# Design review: a minibinder for a Pseudomonas NUDIX protein

The starting design is a 91-residue helical minibinder set against a NUDIX domain-containing protein from Pseudomonas. All structures and binding effects here are computed, and none has been measured.

Target sequence: MKLYFLENITSKIKSILGSPSLGVKAVIFNNKQQVLLIQHTYRVGWHLPGGGIIAGETPRGAVCREVLEETGLTISNPLLTSVLLNKWRYQHDYVLLYKVTDFLGFPEIQDHHEIENIGWFNLNRLPDGITSSTRSRISEILNGDNQNDHW

Starting binder: SEEIEAAKKAINEEAFELDALLLKYRRKHKRAREAGDEEAADETFAIVLAVRQLRRETRAAGRKIGFEYKPGPVPPGWADLTIEEIRARNR

Predicted complex (target, then binder):
């Protein structure tokens, strides 16, 4: 029986804040030349689905879990394209970026505490609220260019 | 068994406490951004990310014992409580 319910949540938060972090992100394309983006409740803009890796979890397992938890999609065969250093304090220190073209289901918000909106966007008309970094990473994946080391 | 059911209850309560903390720090972060207080915005956003990580870990712990937490609405006023106050009310 785990005793984690006896631990102080404040101490857990402090421990996480003092540790480097790894995150995963998925660039999910459908057969209509669209990419899946989400809006979070806690920040502005449109972003790629993704999140932190859990201890004992592979990065591929993490990206499948995060996509399922955020969007309801069951993805198959995500392709790791890049490992990127993130300079921004507001995000994970390192980002593992996956290309996804094989999935089941329709996008639907699974957790309204974290996700405000989900949508498919045409690759030639990405939303104004997308960051230049996200736009560049999408373009790099489309072109097969994975030599960039920075988010 | 009683032990497994007690663990599921503890996981559910912790997950609910983390939902309340996420709402609390999302609001604090928004207010810091609107006030132009970059130091507070940085600090509160880092806490939001840490709370999100704990939520992932708590859900994973539940799944290992057959419990899938479903997020629900946070009661009004809970985002203004300290962690200790939330935990005390959740008992």

The binder's second helix supplies most of the interface. Its nonpolar side chains meet target Ile13, Ile16, Leu17, Tyr42 and Tyr90, while its arginines face target Glu66, Glu69, Glu70, Asp111 and Glu114. The first helix reaches the target's N-terminal region and the loops bearing Tyr42 and His113. Each trial alters the parent, meaning the best binder so far.

## 1. Leu18Phe/Gln53Arg/Arg63His/Ile83Leu

In this model, these substitutions appear to leave the binder worse at binding the target. In the parent, Gln53 hydrogen-bonds to the target's Ile53 backbone, and Arg63 pairs with target Glu69. The variant cannot be placed reliably, so no single substitution can be blamed.

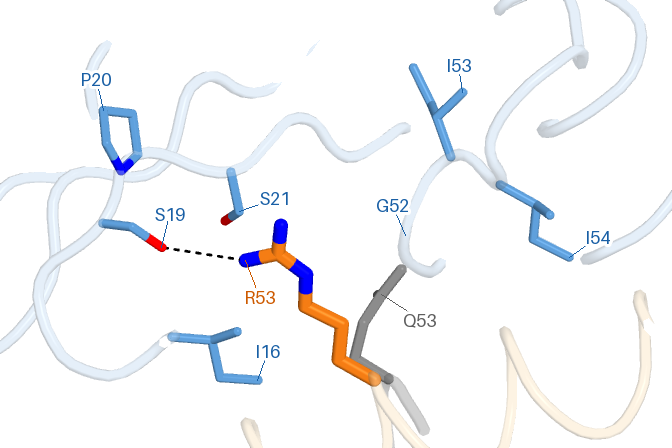
Gln53Arg near target Ile16, Gly52 and Ile53, with the old side chain gray, the new one orange and target residues blue. In every panel, a dashed line is a polar contact in that particular model; a bond that most other predictions lack is treated as absent in the text.

## 2. Phe45Met

With Phe45Met, binding is predicted to stay about flat, so the parent stands. This second-helix position keeps target Tyr42 and Arg43 but trades Tyr90 for Trp88. A flexible nonpolar chain can apparently stand in for the ring.

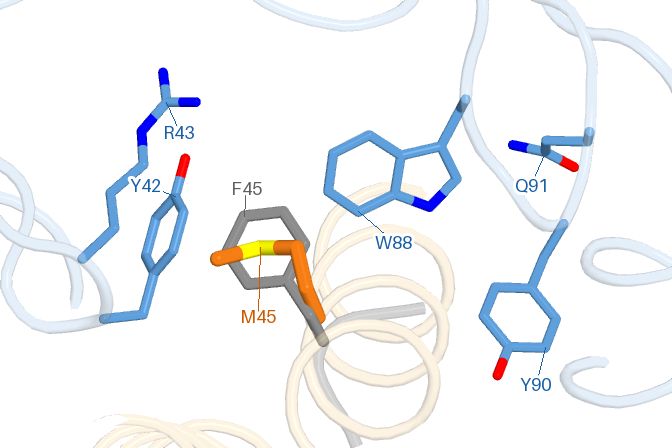
Phe45Met among target Tyr42, Arg43, Trp88 and Tyr90.

## 3. Leu22Phe

Between the parent and Leu22Phe, the variant is the better predicted binder by far, and it becomes the parent. From the first helix, leucine reaches only target His113, whereas phenylalanine also meets Tyr42 and Glu114. The broad ring probably fills the space between these target loops. Binder Arg26 and Arg52 also gain hydrogen bonds to the target backbone at His113 and Gly50, respectively.

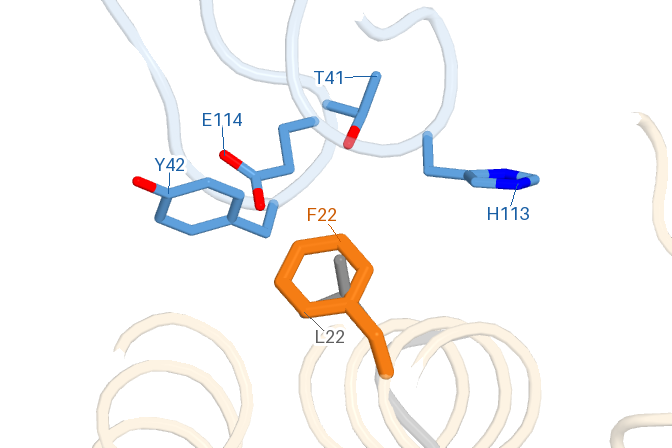
Leu22Phe beside target Tyr42, His113 and Glu114.

## 4. Arg52Tyr

Arg52Tyr appears to leave the modelled binder much worse at binding. From the middle of the second helix, arginine forms salt bridges with target Glu66, Glu70 and Glu114 and hydrogen bonds with Tyr42 and Gly50. Tyrosine still touches Tyr42 and Glu114 and hydrogen-bonds to Glu70, but the salt bridges vanish and the binder shifts. This acidic site likely needs a positive charge.

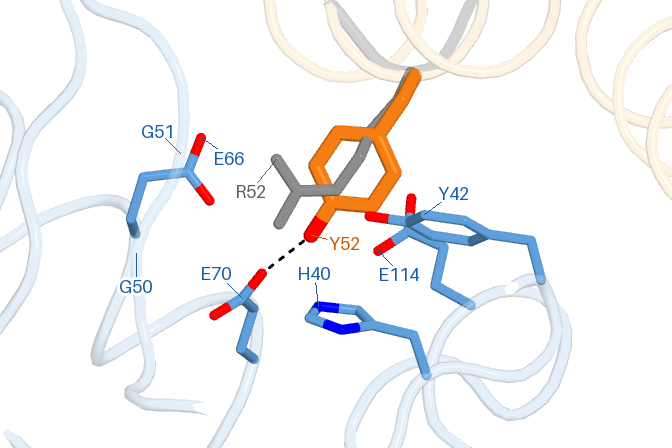
Arg52Tyr among target Tyr42, Glu66, Glu70 and Glu114.

## 5. Phe22Met/Arg52Asn/Arg63Lys/Gly72Thr

If these substitutions are applied, binding is expected to fall sharply. No dependable binding arrangement emerges. Losing the binder's Phe22 ring and Arg52 charge could each matter, as could altering Gly72, whose backbone bonds to target His113, but their effects cannot be separated.

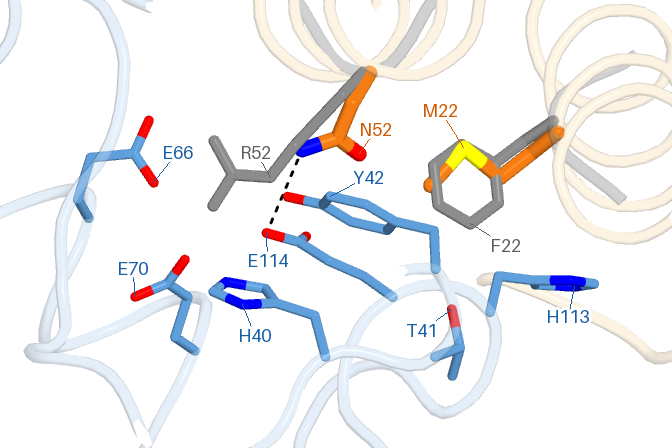
Arg52Asn and Phe22Met near target Tyr42, Glu70, His113 and Glu114.

## 6. Arg55Ser

Of the parent and Arg55Ser, the parent is predicted to bind better. The second-helix arginine pairs with target Asp111 and Glu114, while serine makes no lasting contact. It is presumably too short, as well as uncharged, to engage this acidic loop.

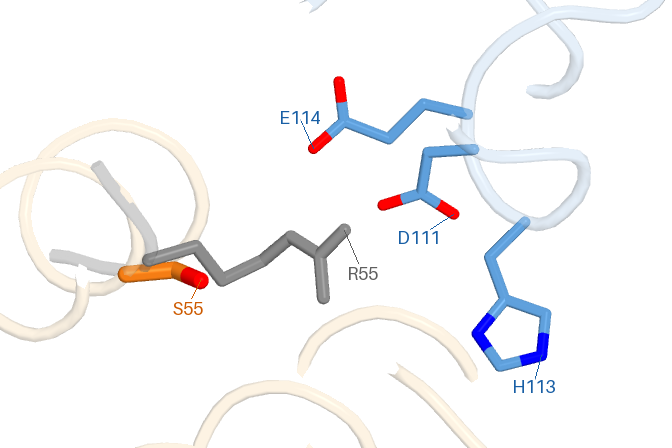
Arg55Ser facing target Asp111 and Glu114.

## 7. Val74Asn

In the model, Val74Asn leaves binding about the same and is not kept. Either side chain at this loop position only grazes target His113. Binder Arg59 loses its salt bridge to target Asp111 and touches Glu69, with no evident net cost.

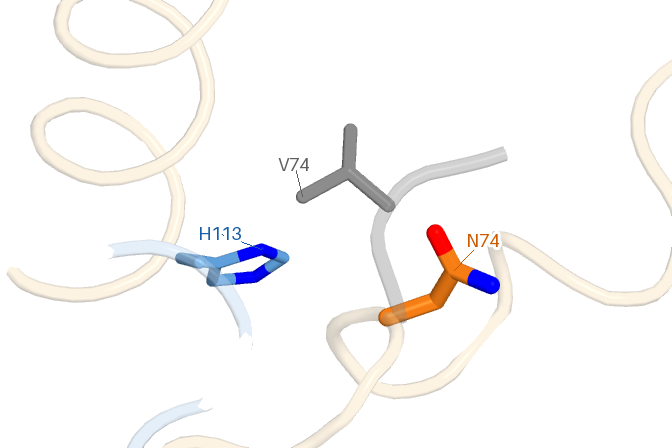
Val74Asn near target His113.

## 8. Arg52His

With Arg52His, predicted binding drops steeply. The model finds no convincing placement for the variant. Histidine is shorter than arginine and mostly neutral, so, like tyrosine, it probably cannot satisfy the target's clustered glutamates.

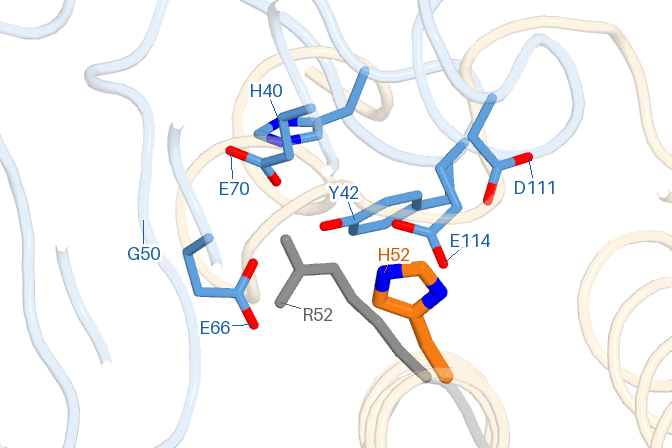
Arg52His laid onto the parent's pose, near target Tyr42, Glu66, Glu70 and Glu114.

## 9. Lys9Ala

Neither the parent nor Lys9Ala is clearly the better predicted binder, and the parent stays. This first-helix position has no persistent target contact with either side chain, which fits the flat result.

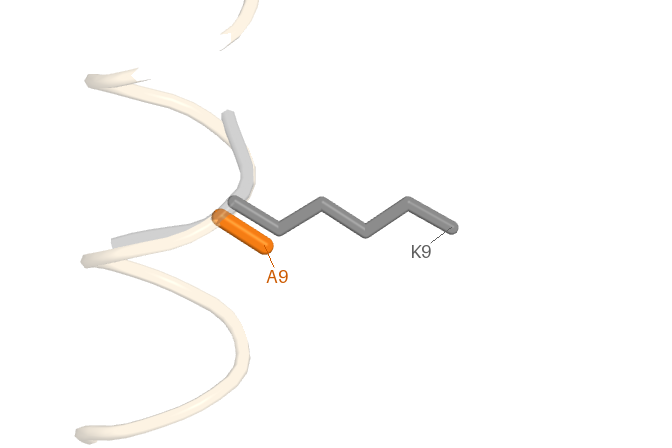
Lys9Ala, with no target residue close enough to draw.

## 10. Glu57Gln/Arg59Ala/Arg63Pro/Trp78Asp

This combination appears to weaken binding in the model. Binder position 57 keeps touching target Ile54, and position 78 stays out of contact. Positions 59 and 63 lose their salt bridges to target Asp111 and Glu69, respectively. Lost charge pairing is a plausible cause, though proline could also disturb the helix.

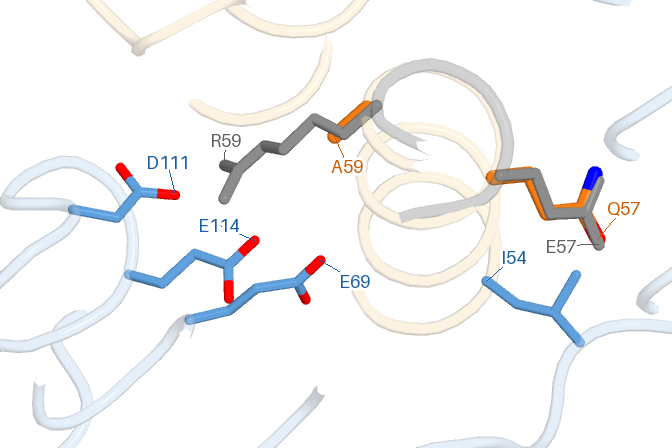
Arg59Ala and Glu57Gln near target Ile54, Glu69 and Asp111.

## 11. Thr58Ala

If Thr58Ala is applied, binding is predicted to go up, and this variant becomes the parent. Neither residue holds a target contact, but neighboring binder Arg59 gains a salt bridge to target Glu69. Alanine favors helices more than threonine does, so the benefit may be indirect.

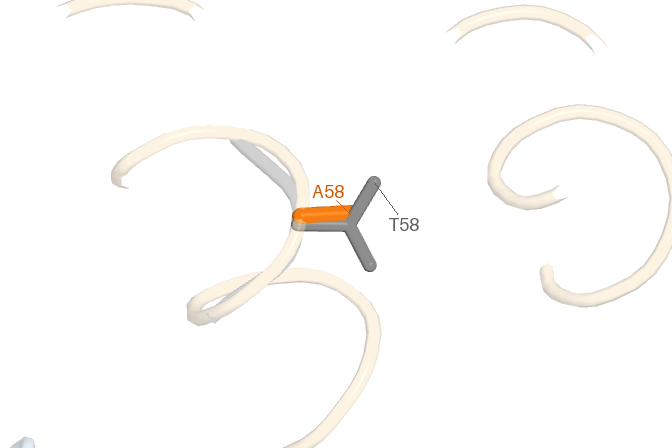
Thr58Ala, with no target residue within drawing range.

## 12. Gln53Trp

Compared with Gln53Trp, the parent is the better predicted binder. Tryptophan preserves the second-helix glutamine's contacts with target Ile16, Gly52 and the Ile53 backbone, and adds Ile54. Binder Ala50 loses target Leu17, which may reflect crowding, but the contacts do not clearly explain the decline.

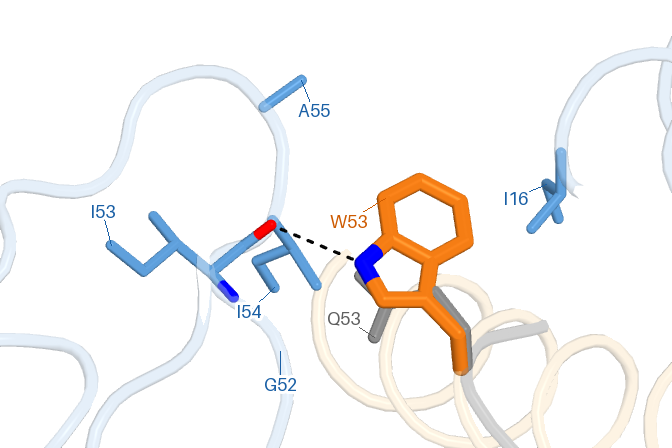
Gln53Trp beside target Ile16, Gly52, Ile53 and Ile54.

## 13. Ile11Val/Glu14Leu/Arg26Lys/Trp78Glu

In this model, these substitutions leave the binder far worse at binding. Binder Lys26 reproduces arginine's contacts with target Thr41, Tyr42 and His113, while positions 11 and 78 stay out of contact. Binder position 14 exchanges a salt bridge with target Lys12 for nonpolar contact with Phe5 and Ile9. That is the most visible change, but this trial does not isolate it.

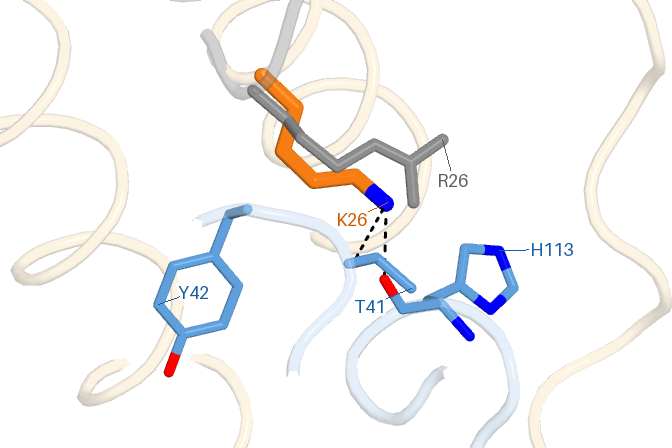
Arg26Lys against target Thr41, Tyr42 and His113.

## 14. Phe16Leu/Ile47Arg/Ala58Thr/Ile83Leu

With these substitutions, binding is expected to rise, and the variant becomes the parent, with threonine restored at 58. Binder Arg47 rests against target Leu17, which isoleucine only brushed. In the third helix, Leu83 newly reaches target Ile9, and Arg87 bonds to the target's Leu6 backbone. Binder positions 16 and 58 remain out of contact, and Glu14 moves from target Lys12 to Leu6. Better coverage of the target's N-terminal helix may explain the gain, which belongs to the set as a whole.

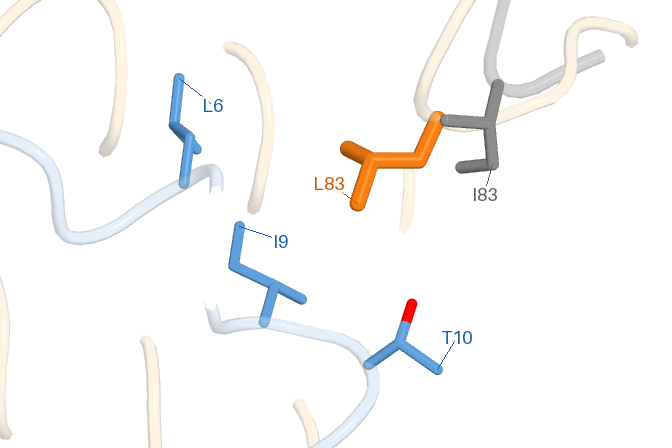
Ile83Leu near target Leu6, Ile9 and Thr10, with the old binder laid onto the new pose.

## 15. Glu14Leu

Between the parent and Glu14Leu, the predictions strongly favor the parent. This first-helix position switches from target Leu6 to Ile9. Elsewhere, binder Asp42 and Gly72 lose hydrogen bonds to target Tyr90 and His113, and binder Leu54 loses target Ile13. The parent's Glu14 has no salt bridge to lose, so the penalty may come from a wider change in fit.

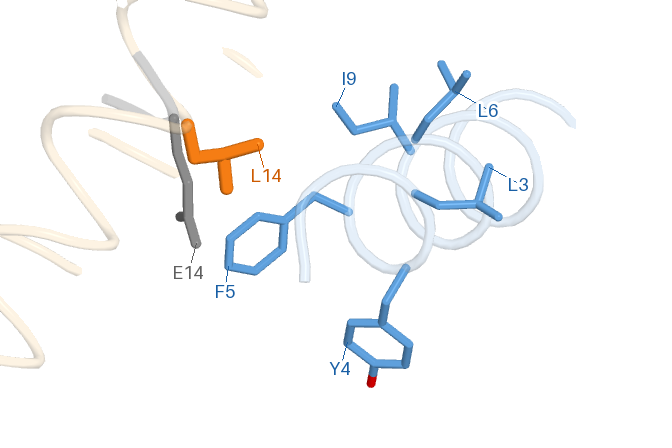
Glu14Leu near target Phe5, Leu6 and Ile9.

## 16. Ala6Val/Glu14Arg/Asp42Glu/Glu57Gln

These substitutions appear to make the modelled binder much weaker. The variant has no trustworthy pose. It reverses the charge at binder position 14 and lengthens binder Asp42, which pairs with target Arg89 and hydrogen-bonds to Tyr90. Either could hurt, but the cause is unresolved.

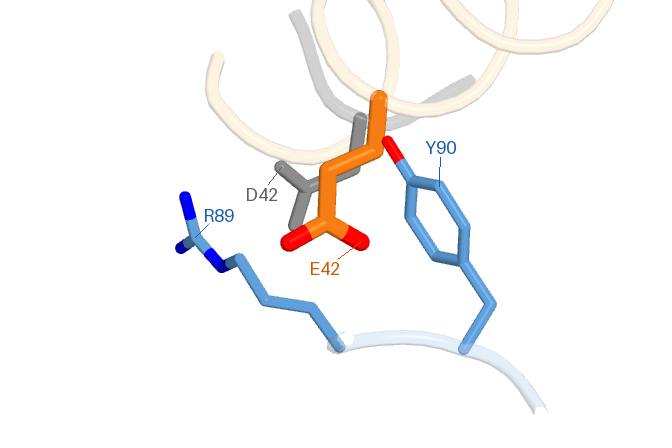
Asp42Glu laid onto the parent's pose, beside target Arg89 and Tyr90.

## 17. Ala7Phe/Glu14Phe/Ala41Val/Glu57Gln

If this set is applied, predicted binding falls a long way. Binder Phe7, Phe14 and Val41 find no stable target contact despite their added bulk, while Gln57 stays on target Ile54. The binder shifts and loses contacts with target Ile9, Ile16 and Leu17. Replacing binder Glu14 is again a suspect, though not the only one.

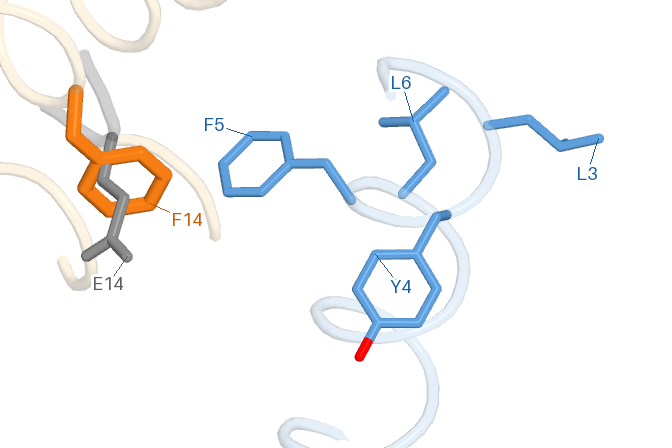
Glu14Phe near target Leu3, Tyr4, Phe5 and Leu6.

## 18. Arg59Ala

Of the parent and Arg59Ala, the parent is by far the better predicted binder. The second-helix arginine links target Glu69 and Asp111 through salt bridges, whereas alanine merely skims Glu69. Tested alone, this substitution supports the idea that lost charge contributed in trial 10.

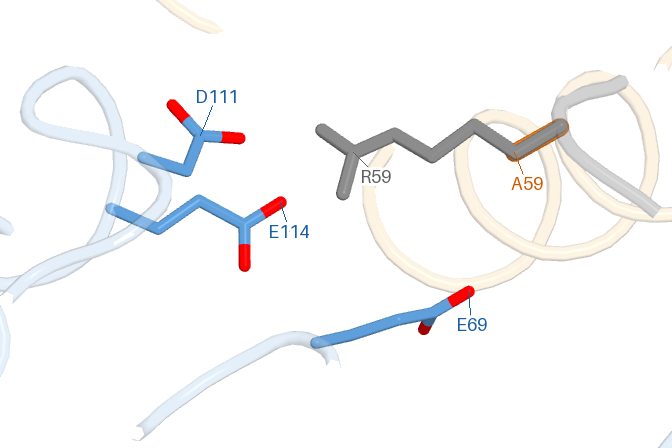
Arg59Ala near target Glu69, Asp111 and Glu114.

## The resulting design

The best design comes from trial 14 and carries Phe16Leu/Leu22Phe/Ile47Arg/Ile83Leu relative to the start. It is predicted to bind far better than the starting design, with a confidently modelled interface.

Final binder: SEEIEAAKKAINEEALELDALFLKYRRKHKRAREAGDEEAADETFARVLAVRQLRRETRAAGRKIGFEYKPGPVPPGWADLTLEEIRARNR

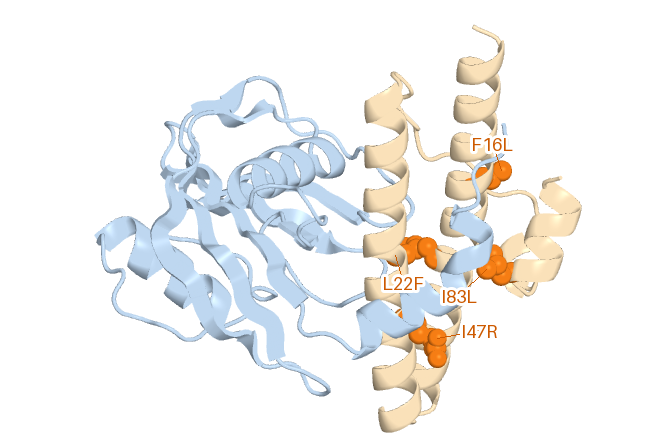
The final complex, with the target pale blue, the binder pale orange and side chains that differ from the start as orange spheres.

## What this target wants

The predictions favor long, positively charged side chains facing target Glu66, Glu69, Glu70, Asp111 and Glu114, supplied by binder Arg52, Arg55 and Arg59. They also favor an aromatic ring at binder position 22, between target Tyr42 and His113.

The target's N-terminal helix is covered by binder Ala50, Val51 and Leu54, with Arg47 and Leu83 supported only as part of a group. Binder position 45 accepts phenylalanine or methionine, and positions 9 and 74 tolerate the changes tried.

The predictions argue against neutralizing binder Arg52, Arg55 or Arg59, or putting tryptophan in place of Gln53. They also favor keeping binder Glu14: every variant replacing it fares far worse in the model, although its contacts do not reveal why.